A surface rich in charged and polar groups poses a chemical problem for a binder. Those groups are already well served by water, so a partner has to replace the hydrogen bonds it displaces while finding what nonpolar surface it can to cover. The site considered here, on 6-carboxy-5,6,7,8-tetrahydropterin synthase from a Deltaproteobacteria bacterium, was of this kind: short strands and loops carrying glutamates, arginines and asparagines, with alanines and a leucine among them. All structures were model-generated, and the effects on binding were predicted by scoring them, not measured.

The target sequence, possibly one domain of the enzyme: MIWLTVRFSFEAAHERPEGPQRCRNLHGHGYKLFVTVGGDGGDPLEPDGVRRIVEAHVLRALHNRNLNEILPDVSLEGVTRWIWGRLRGKIPCLWEIRLFETPDVCIAYRGEGDGGNPTAGLTPPAPTIPSTPQG

The starting design, a 74-residue minibinder: MTQEEQKEVARIVFKDLDILYKEHGEKDPGVAGVIRVIRNIGNLLLEDRAEDPPESFERMMKHYLRLREDYANQ

Folding the sequences together gives this model.
Amino acid sequence: MIWLTVRFSFEAAHERPEGPQRCRNLHGHGYKLFVTVGGDGGDPLEPDGVRRIVEAHVLRALHNRNLNEILPDVSLEGVTRWIWGRLRGKIPCLWEIRLFETPDVCIAYRGEGDGGNPTAGLTPPAPTIPSTPQG
Amino acid sequence: MTQEEQKEVARIVFKDLDILYKEHGEKDPGVAGVIRVIRNIGNLLLEDRAEDPPESFERMMKHYLRLREDYANQ
């Protein structure tokens, strides 16, 4: 069993007017996104295909943007769920994304709770090789 | 506005970003992050890599003016 993780970086700004004091002004983050696909050597293990899809459907929309103009929820969880929604159904065997807003904190998401990883009852959980942020 | 005029404005913005970085961005990662976003867009213009230069110019200026407004009175 082979897992593939592809790392992406993008810069974006947001504000959270109802958040802590510092979050109320426009501020920017260097986000790190890790996309993990699973398989035993088939099509989902082609990094360039994963890159093209993530670049076209996620980075083009978010990189160098004010997220408040794009997303209904600009929290780390909201951005993560939005990214999953953009990739679901476009990347074969999409298993997990991890999103870091700062080097110290990430959210991992596997599709549960957004109406569904349709294979949750059909595909046993597979081991994953955790991705670490590159800094 | 011509692309050369957009580039000249980007150069002016970048000089002011050096000031904003020294005054605020060195101690505030969120400000440093907005500065990076502005520079990323401005470099697309300066390096002739923008897919839609008027849109990129407007977006660079929107971020810059918002940053300047947020920190002009500090």
């Amino acid at each position: 069993m082979i897992w593939l993780t592809v790392r992406f970086s993008f810069e974006a700004a947001h504000e959270r007017p109802e958040g802590p004091q510092r979050c109320r002004n426009l501020h920017g983050h260097g986000y790190k996104l890790f996309v993990t696909v699973g398989g035993d050597g088939g099509d989902p293990l082609e990094p360039d295909g994963v890159r093209r899809i993530v670049e076209a459907h996620v980075l083009r929309a978010l990189h160098n943007r004010n997220l408040n103009e794009i997303l209904p929820d600009v929290s780390l969880e909201g951005v993560t769920r939005w990214i999953w929604g953009r990739l679901r159904g476009k990347i074969p065997c999409l298993w997990e994304i991890r999103l870091f807003e700062t080097p110290d904190v990430c959210i991992a998401y596997r599709g549960e709770g957004d109406g569904g990883n349709p294979t949750a009852g059909l595909t046993p959980p597979a081991p994953t090789i955790p991705s670490t942020p590159q800094g | 506005m011509t692309q050369e005029e957009q580039k000249e404005v980007a150069r002016i913005v970048f000089k002011d970003l050096d000031i904003l970085y020294k005054e605020h961005g060195e101690k505030d990662p969120g400000v440093a992050g907005v500065i990076r976003v502005i520079r990323n867009i401005g470099n697309l213009l300066l390096e002739d890599r923008a897919e839609d230069p008027p849109e990129s110019f407007e977006r660079m200026m929107k971020h810059y003016l918002r940053l300047r407004e947020d920190y002009a009175n500090q």

The binder met the target mainly through helices 2 and 3. Each mutant carried one swap and was compared with the parent sequence, meaning the best design up to that point.

The first mutant was N40W, in helix 2 of the binder, where the asparagine had rested against target N64 and hydrogen-bonded to it. The calculation strongly disfavored it, and no reliable bound arrangement emerged. Tryptophan probably could neither reproduce the amide's hydrogen bond nor fit into its space.

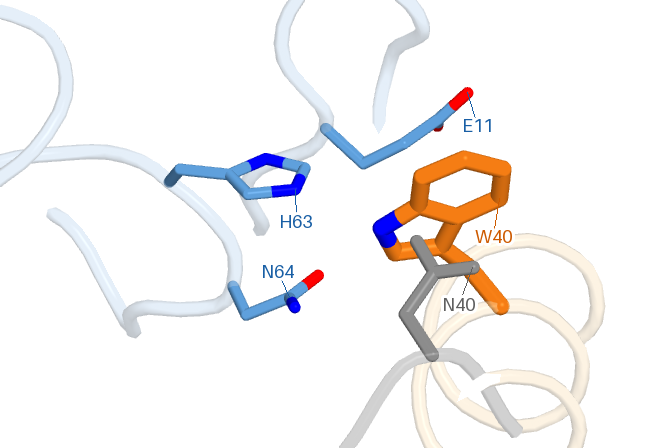
Binder swap N40W beside target E11, H63 and N64, with the old side chain in gray, the new one in orange and target residues in blue. These views use one predicted model apiece and draw its polar contacts as dashes; only those that persist from model to model count as bonds in the text.

One turn earlier, binder V37 lay against target E11, A12 and N64. V37H proved far inferior by the score. The complex could not be modelled with confidence, so there were no new contacts to read, but a flat, polar ring may have been a poor substitute for a compact hydrocarbon.

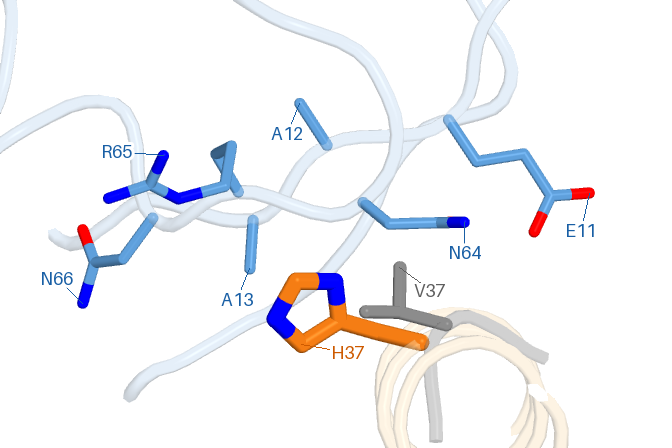
Binder swap V37H with target E11, A12, A13, N64, R65 and N66.

G30Q added a side chain where the binder's glycine had made a backbone-to-backbone hydrogen bond with target G28. This mutant was expected to be a weaker binder. The bond survived and the glutamine reached target H27 and H29, so the contacts did not explain the loss. Confining a long, flexible side chain may have cost more than it returned.

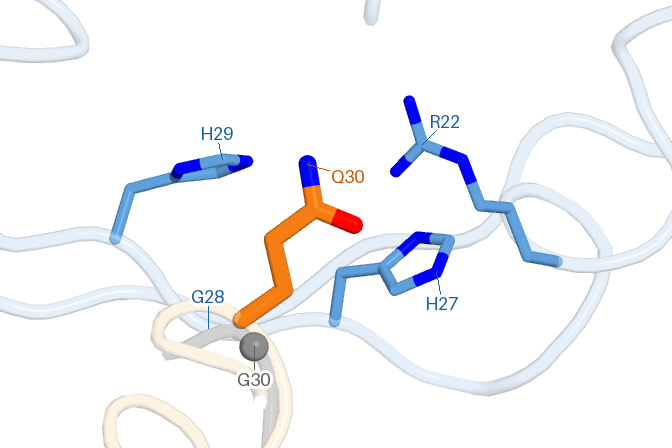
Binder swap G30Q with target R22, H27, G28 and H29.

With V37A, the binder valine that touched target E11, A12 and N64 gave up both its methyl branches. The swap was heavily disfavored by the calculation and yielded no trustworthy model of the complex. Alanine presumably left an unfilled gap between helix 2 and the target.

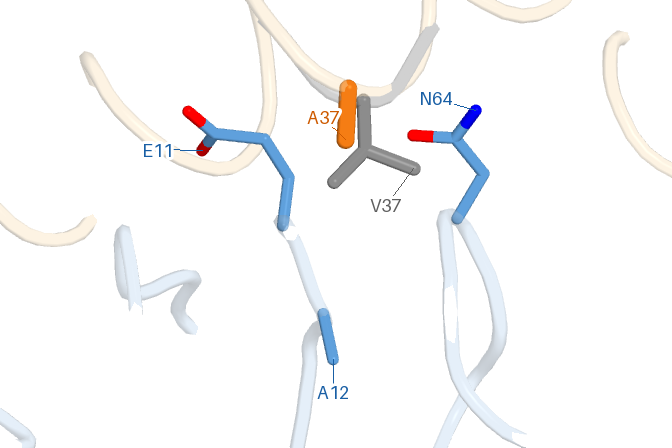
Binder swap V37A, laid onto the parent's pose, with target E11, A12 and N64.

Next door, binder R36 leaned on target E11 and formed a salt bridge with it. R36M kept a long side chain but removed the charge, and it was inferior by the score. Methionine still touched E11, and binder N40 gained a hydrogen bond to that glutamate, but these apparently did not replace the ion pair.

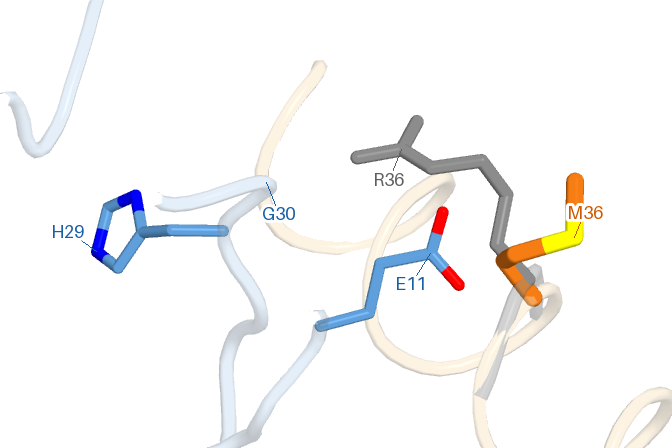
Binder swap R36M with target E11, H29 and G30.

In helix 3, binder R66 paired with target E15 and lay along target L26. Its replacement in R66F was disfavored by the calculation. Phenylalanine kept the L26 contact and lost the salt bridge, while binder H63 picked up a contact with target R65. The missing charge, the rigid ring or both could have been responsible.

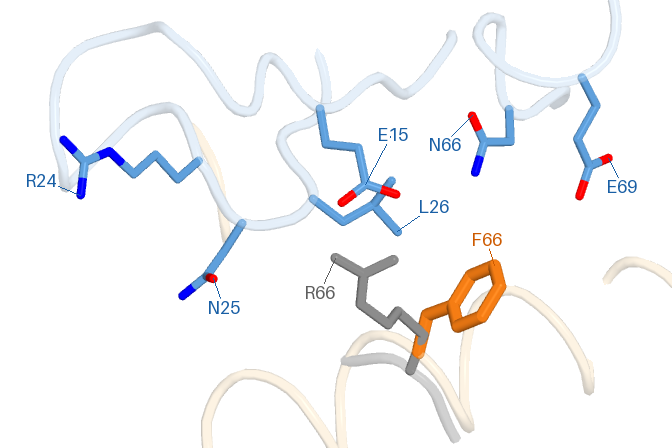
Binder swap R66F with target E15, R24, N25, L26, N66 and E69.

V37I lengthened by one carbon the binder side chain facing target E11, A12 and N64. The mutant was expected to be a much stronger binder, and it became the parent sequence. Isoleucine retained valine's partners and also reached target A13. Taken with the alanine and histidine results, this suggested a snug space best filled by a branched, nonpolar side chain slightly larger than valine.

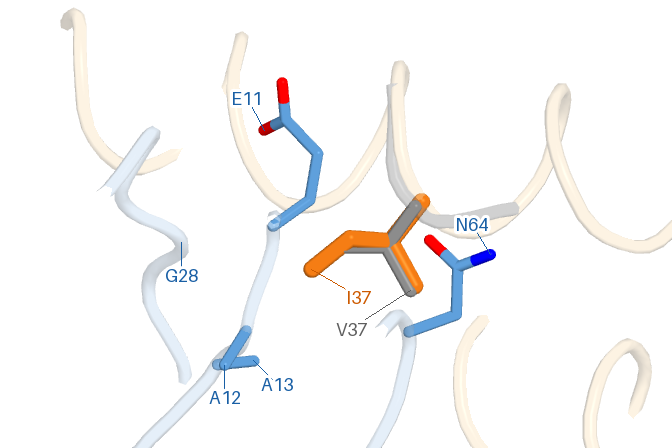
Binder swap V37I with target E11, A12, A13, G28 and N64.

In the new parent, binder R36 still formed its salt bridge with target E11, and R36E reversed its charge. By the score, this mutant was inferior. The new glutamate sat close to E11, so an attraction had probably become a repulsion.

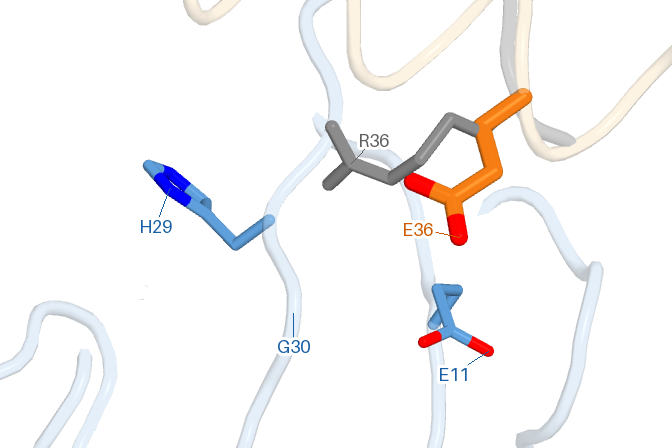
Binder swap R36E with target E11, H29 and G30.

R66M put a flexible, neutral chain in place of the binder arginine that contacted target E15 and L26. The calculation had no clear preference, and the parent was kept. Methionine held on to L26, although the salt bridge disappeared, as did binder H63's contacts with target N64 and N66. The E15 ion pair therefore seemed dispensable, and phenylalanine's earlier penalty may have owed more to shape, though it was tested in a different parent.

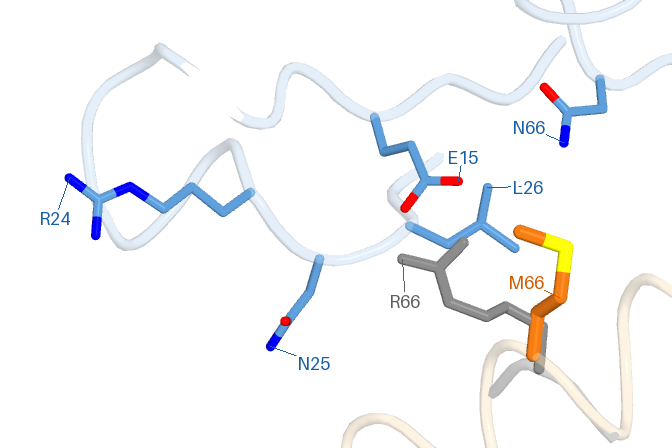
Binder swap R66M with target E15, R24, N25, L26 and N66.

R36A cut the binder's salt-bridge partner for target E11 down to a methyl group. A far weaker binder was predicted, with no dependable placement on the target. Since even charge reversal had cost less, charge could not be the whole story. The length of the side chain probably mattered too.

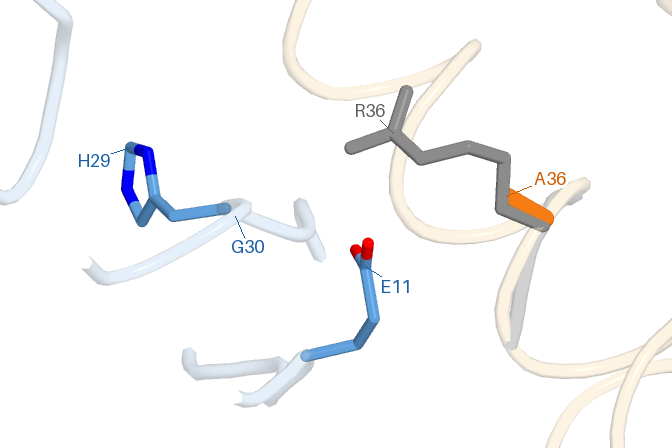
Binder swap R36A, laid onto the parent's pose, with target E11, H29 and G30.

Near the end of helix 3, binder D70 touched target N25 and hydrogen-bonded to the backbone of target L26. D70Q was neither superior nor inferior by the score and was not retained. Glutamine preserved both interactions and also lay against L26, which suggested that a neutral polar group could do the aspartate's job.

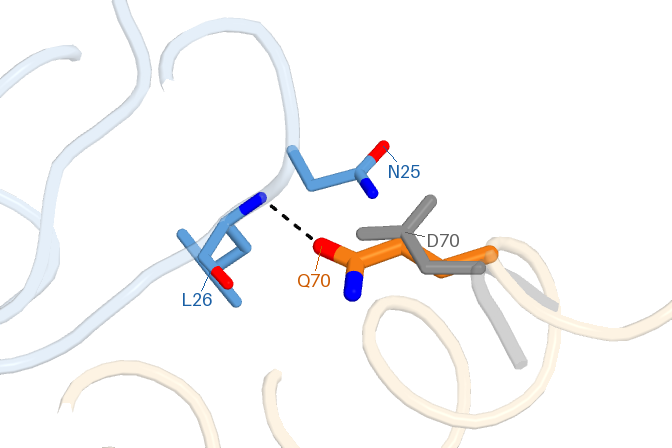
Binder swap D70Q with target N25 and L26.

L44D introduced a negative charge in helix 2, at a binder leucine with no lasting target contact. The calculation favored it, and it was carried into the parent sequence. The aspartate made no lasting contact either, leaving the gain unexplained by the interface. Longer-range electrostatics or an effect on the binder's own structure were only possibilities.

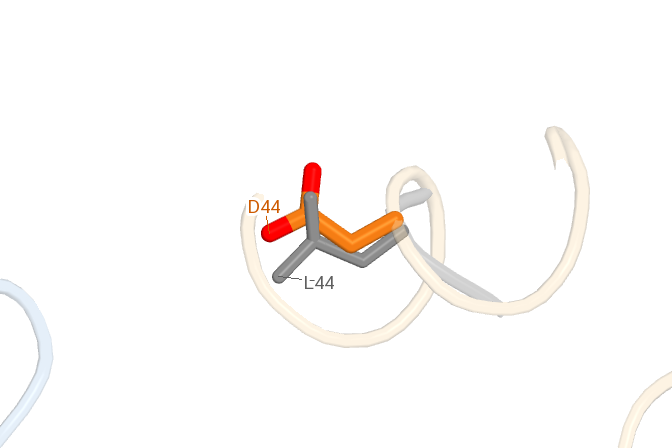
Binder swap L44D, with no target residue near enough to be drawn.

In helix 1, E8A removed a binder glutamate that had no persistent partner on the target. Expected binding was essentially unchanged, so the parent stayed. Alanine likewise remained clear of the target, and a new contact between binder Y71 and target N25 brought no evident benefit.

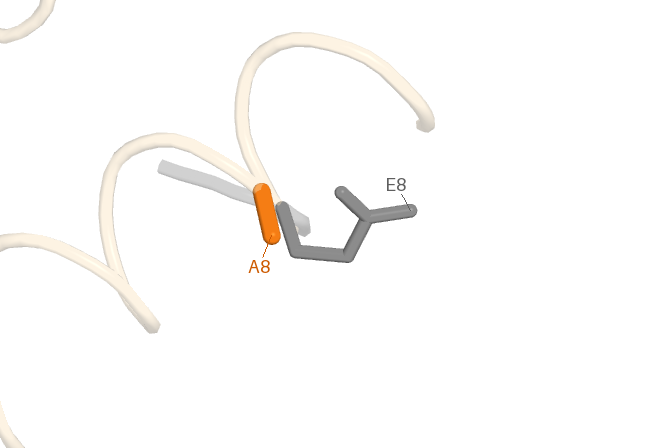
Binder swap E8A, with no target residue near enough to be drawn.

Binder H63, in helix 3, hydrogen-bonded to the backbone of target N64 and rested on target N66. H63F was superior by the score and joined I37 and D44 in the parent sequence. Phenylalanine could not make that hydrogen bond, and binder D70 also lost its bond to the target L26 backbone. The ring, however, nestled among target A13, L26, N64, R65 and N66, and this broader packing probably outweighed both losses.

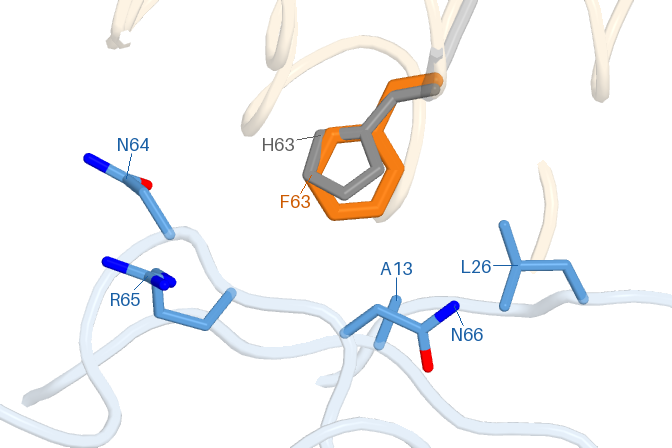
Binder swap H63F with target A13, L26, N64, R65 and N66.

A10V enlarged a helix 1 residue of the binder that had no regular contact with the target. The calculation rated it about level with the parent, which was kept. Valine also stayed out of the interface, consistent with the lack of effect.

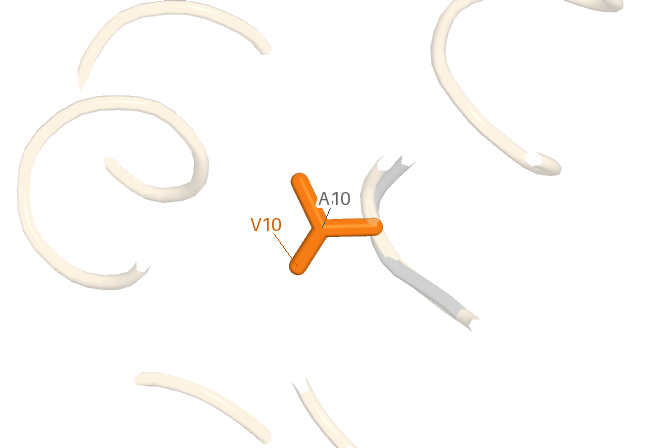
Binder swap A10V, with no target residue near enough to be drawn.

N40K replaced the binder amide that touched and hydrogen-bonded to target N64 with a longer, positively charged chain. The prediction was for a weaker binder. Lysine still lay against N64, but the hydrogen bond was gone. Together with the tryptophan result, this pointed to a need for a short side chain with well-placed polar atoms.

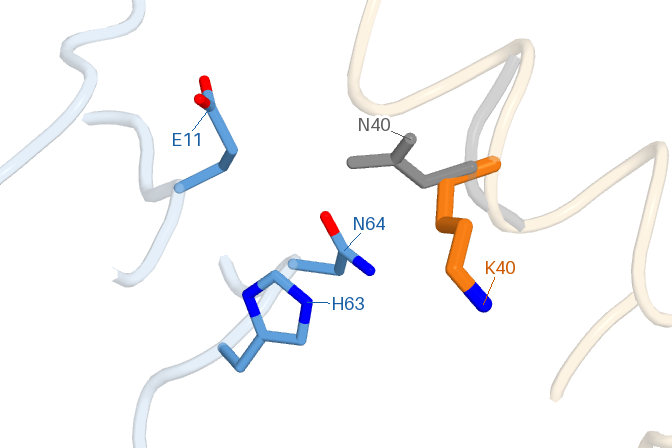
Binder swap N40K with target E11, H63 and N64.

F63Q exchanged the binder ring lying among target A13, L26, N64, R65 and N66 for an amide. The calculation disfavored this by a wide margin. Glutamine lost A13 and only grazed the others, supporting the inference that this position worked by covering surface with a broad, nonpolar face.

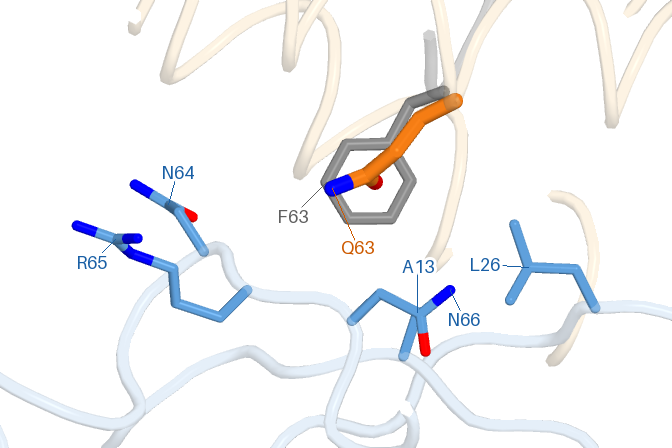
Binder swap F63Q with target A13, L26, N64, R65 and N66.

G30T placed a short, branched side chain on the binder glycine whose backbone bonded to target G28. By the score it was roughly the parent's equal, and it was not adopted. The backbone bond remained and threonine touched target H27. Binder R66 and D70 gained hydrogen bonds to the backbones of target R24 and L26, respectively, while binder F63 slipped off target A13. These changes may have cancelled, and the position seemed to accept a short side chain more readily than glutamine.

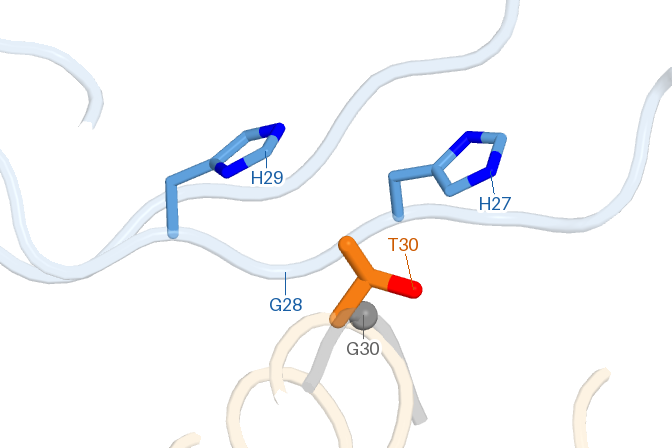
Binder swap G30T with target H27, G28 and H29.

The best design overall carried V37I/L44D/H63F. It had a confidently modelled interface and was expected to be a much stronger binder than the starting design.

Its sequence: MTQEEQKEVARIVFKDLDILYKEHGEKDPGVAGVIRIIRNIGNDLLEDRAEDPPESFERMMKFYLRLREDYANQ

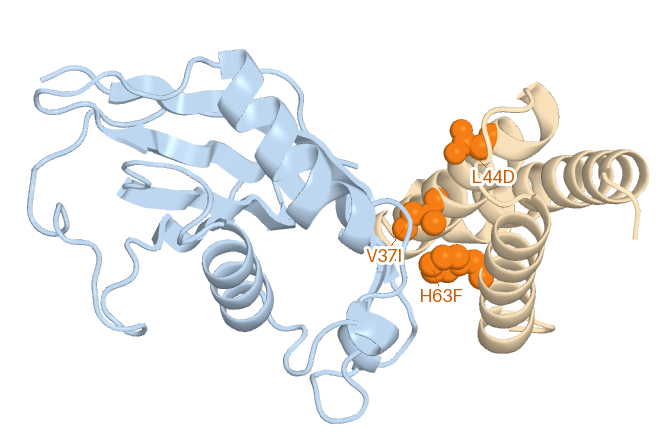
The final complex, with the target in pale blue, the binder in pale orange and the side chains that differ from the start as orange spheres.

For this target, the predictions favored close nonpolar packing at binder positions 37 and 63. Isoleucine suited the first and phenylalanine the second, and both reached target A13 and N64. Around them, the calculation preferred arginine at 36, paired with target E11, and asparagine at 40, hydrogen-bonded to target N64. Glycine or threonine served at 30, where the backbone bonded to target G28. Aspartate was favored over leucine at 44, for reasons the contacts did not reveal.

Binder position 66 accepted arginine or methionine against target L26, and position 70 accepted aspartate or glutamine, while the swaps at 8 and 10 made little difference. The modelled salt bridges from binder E51, E55 and K62 to target R60, R65 and E69, respectively, were never tested. The choices the predictions argued against were alanine or histidine at 37, loss or reversal of the charge at 36, tryptophan or lysine at 40, glutamine at 30 or 63, and phenylalanine at 66.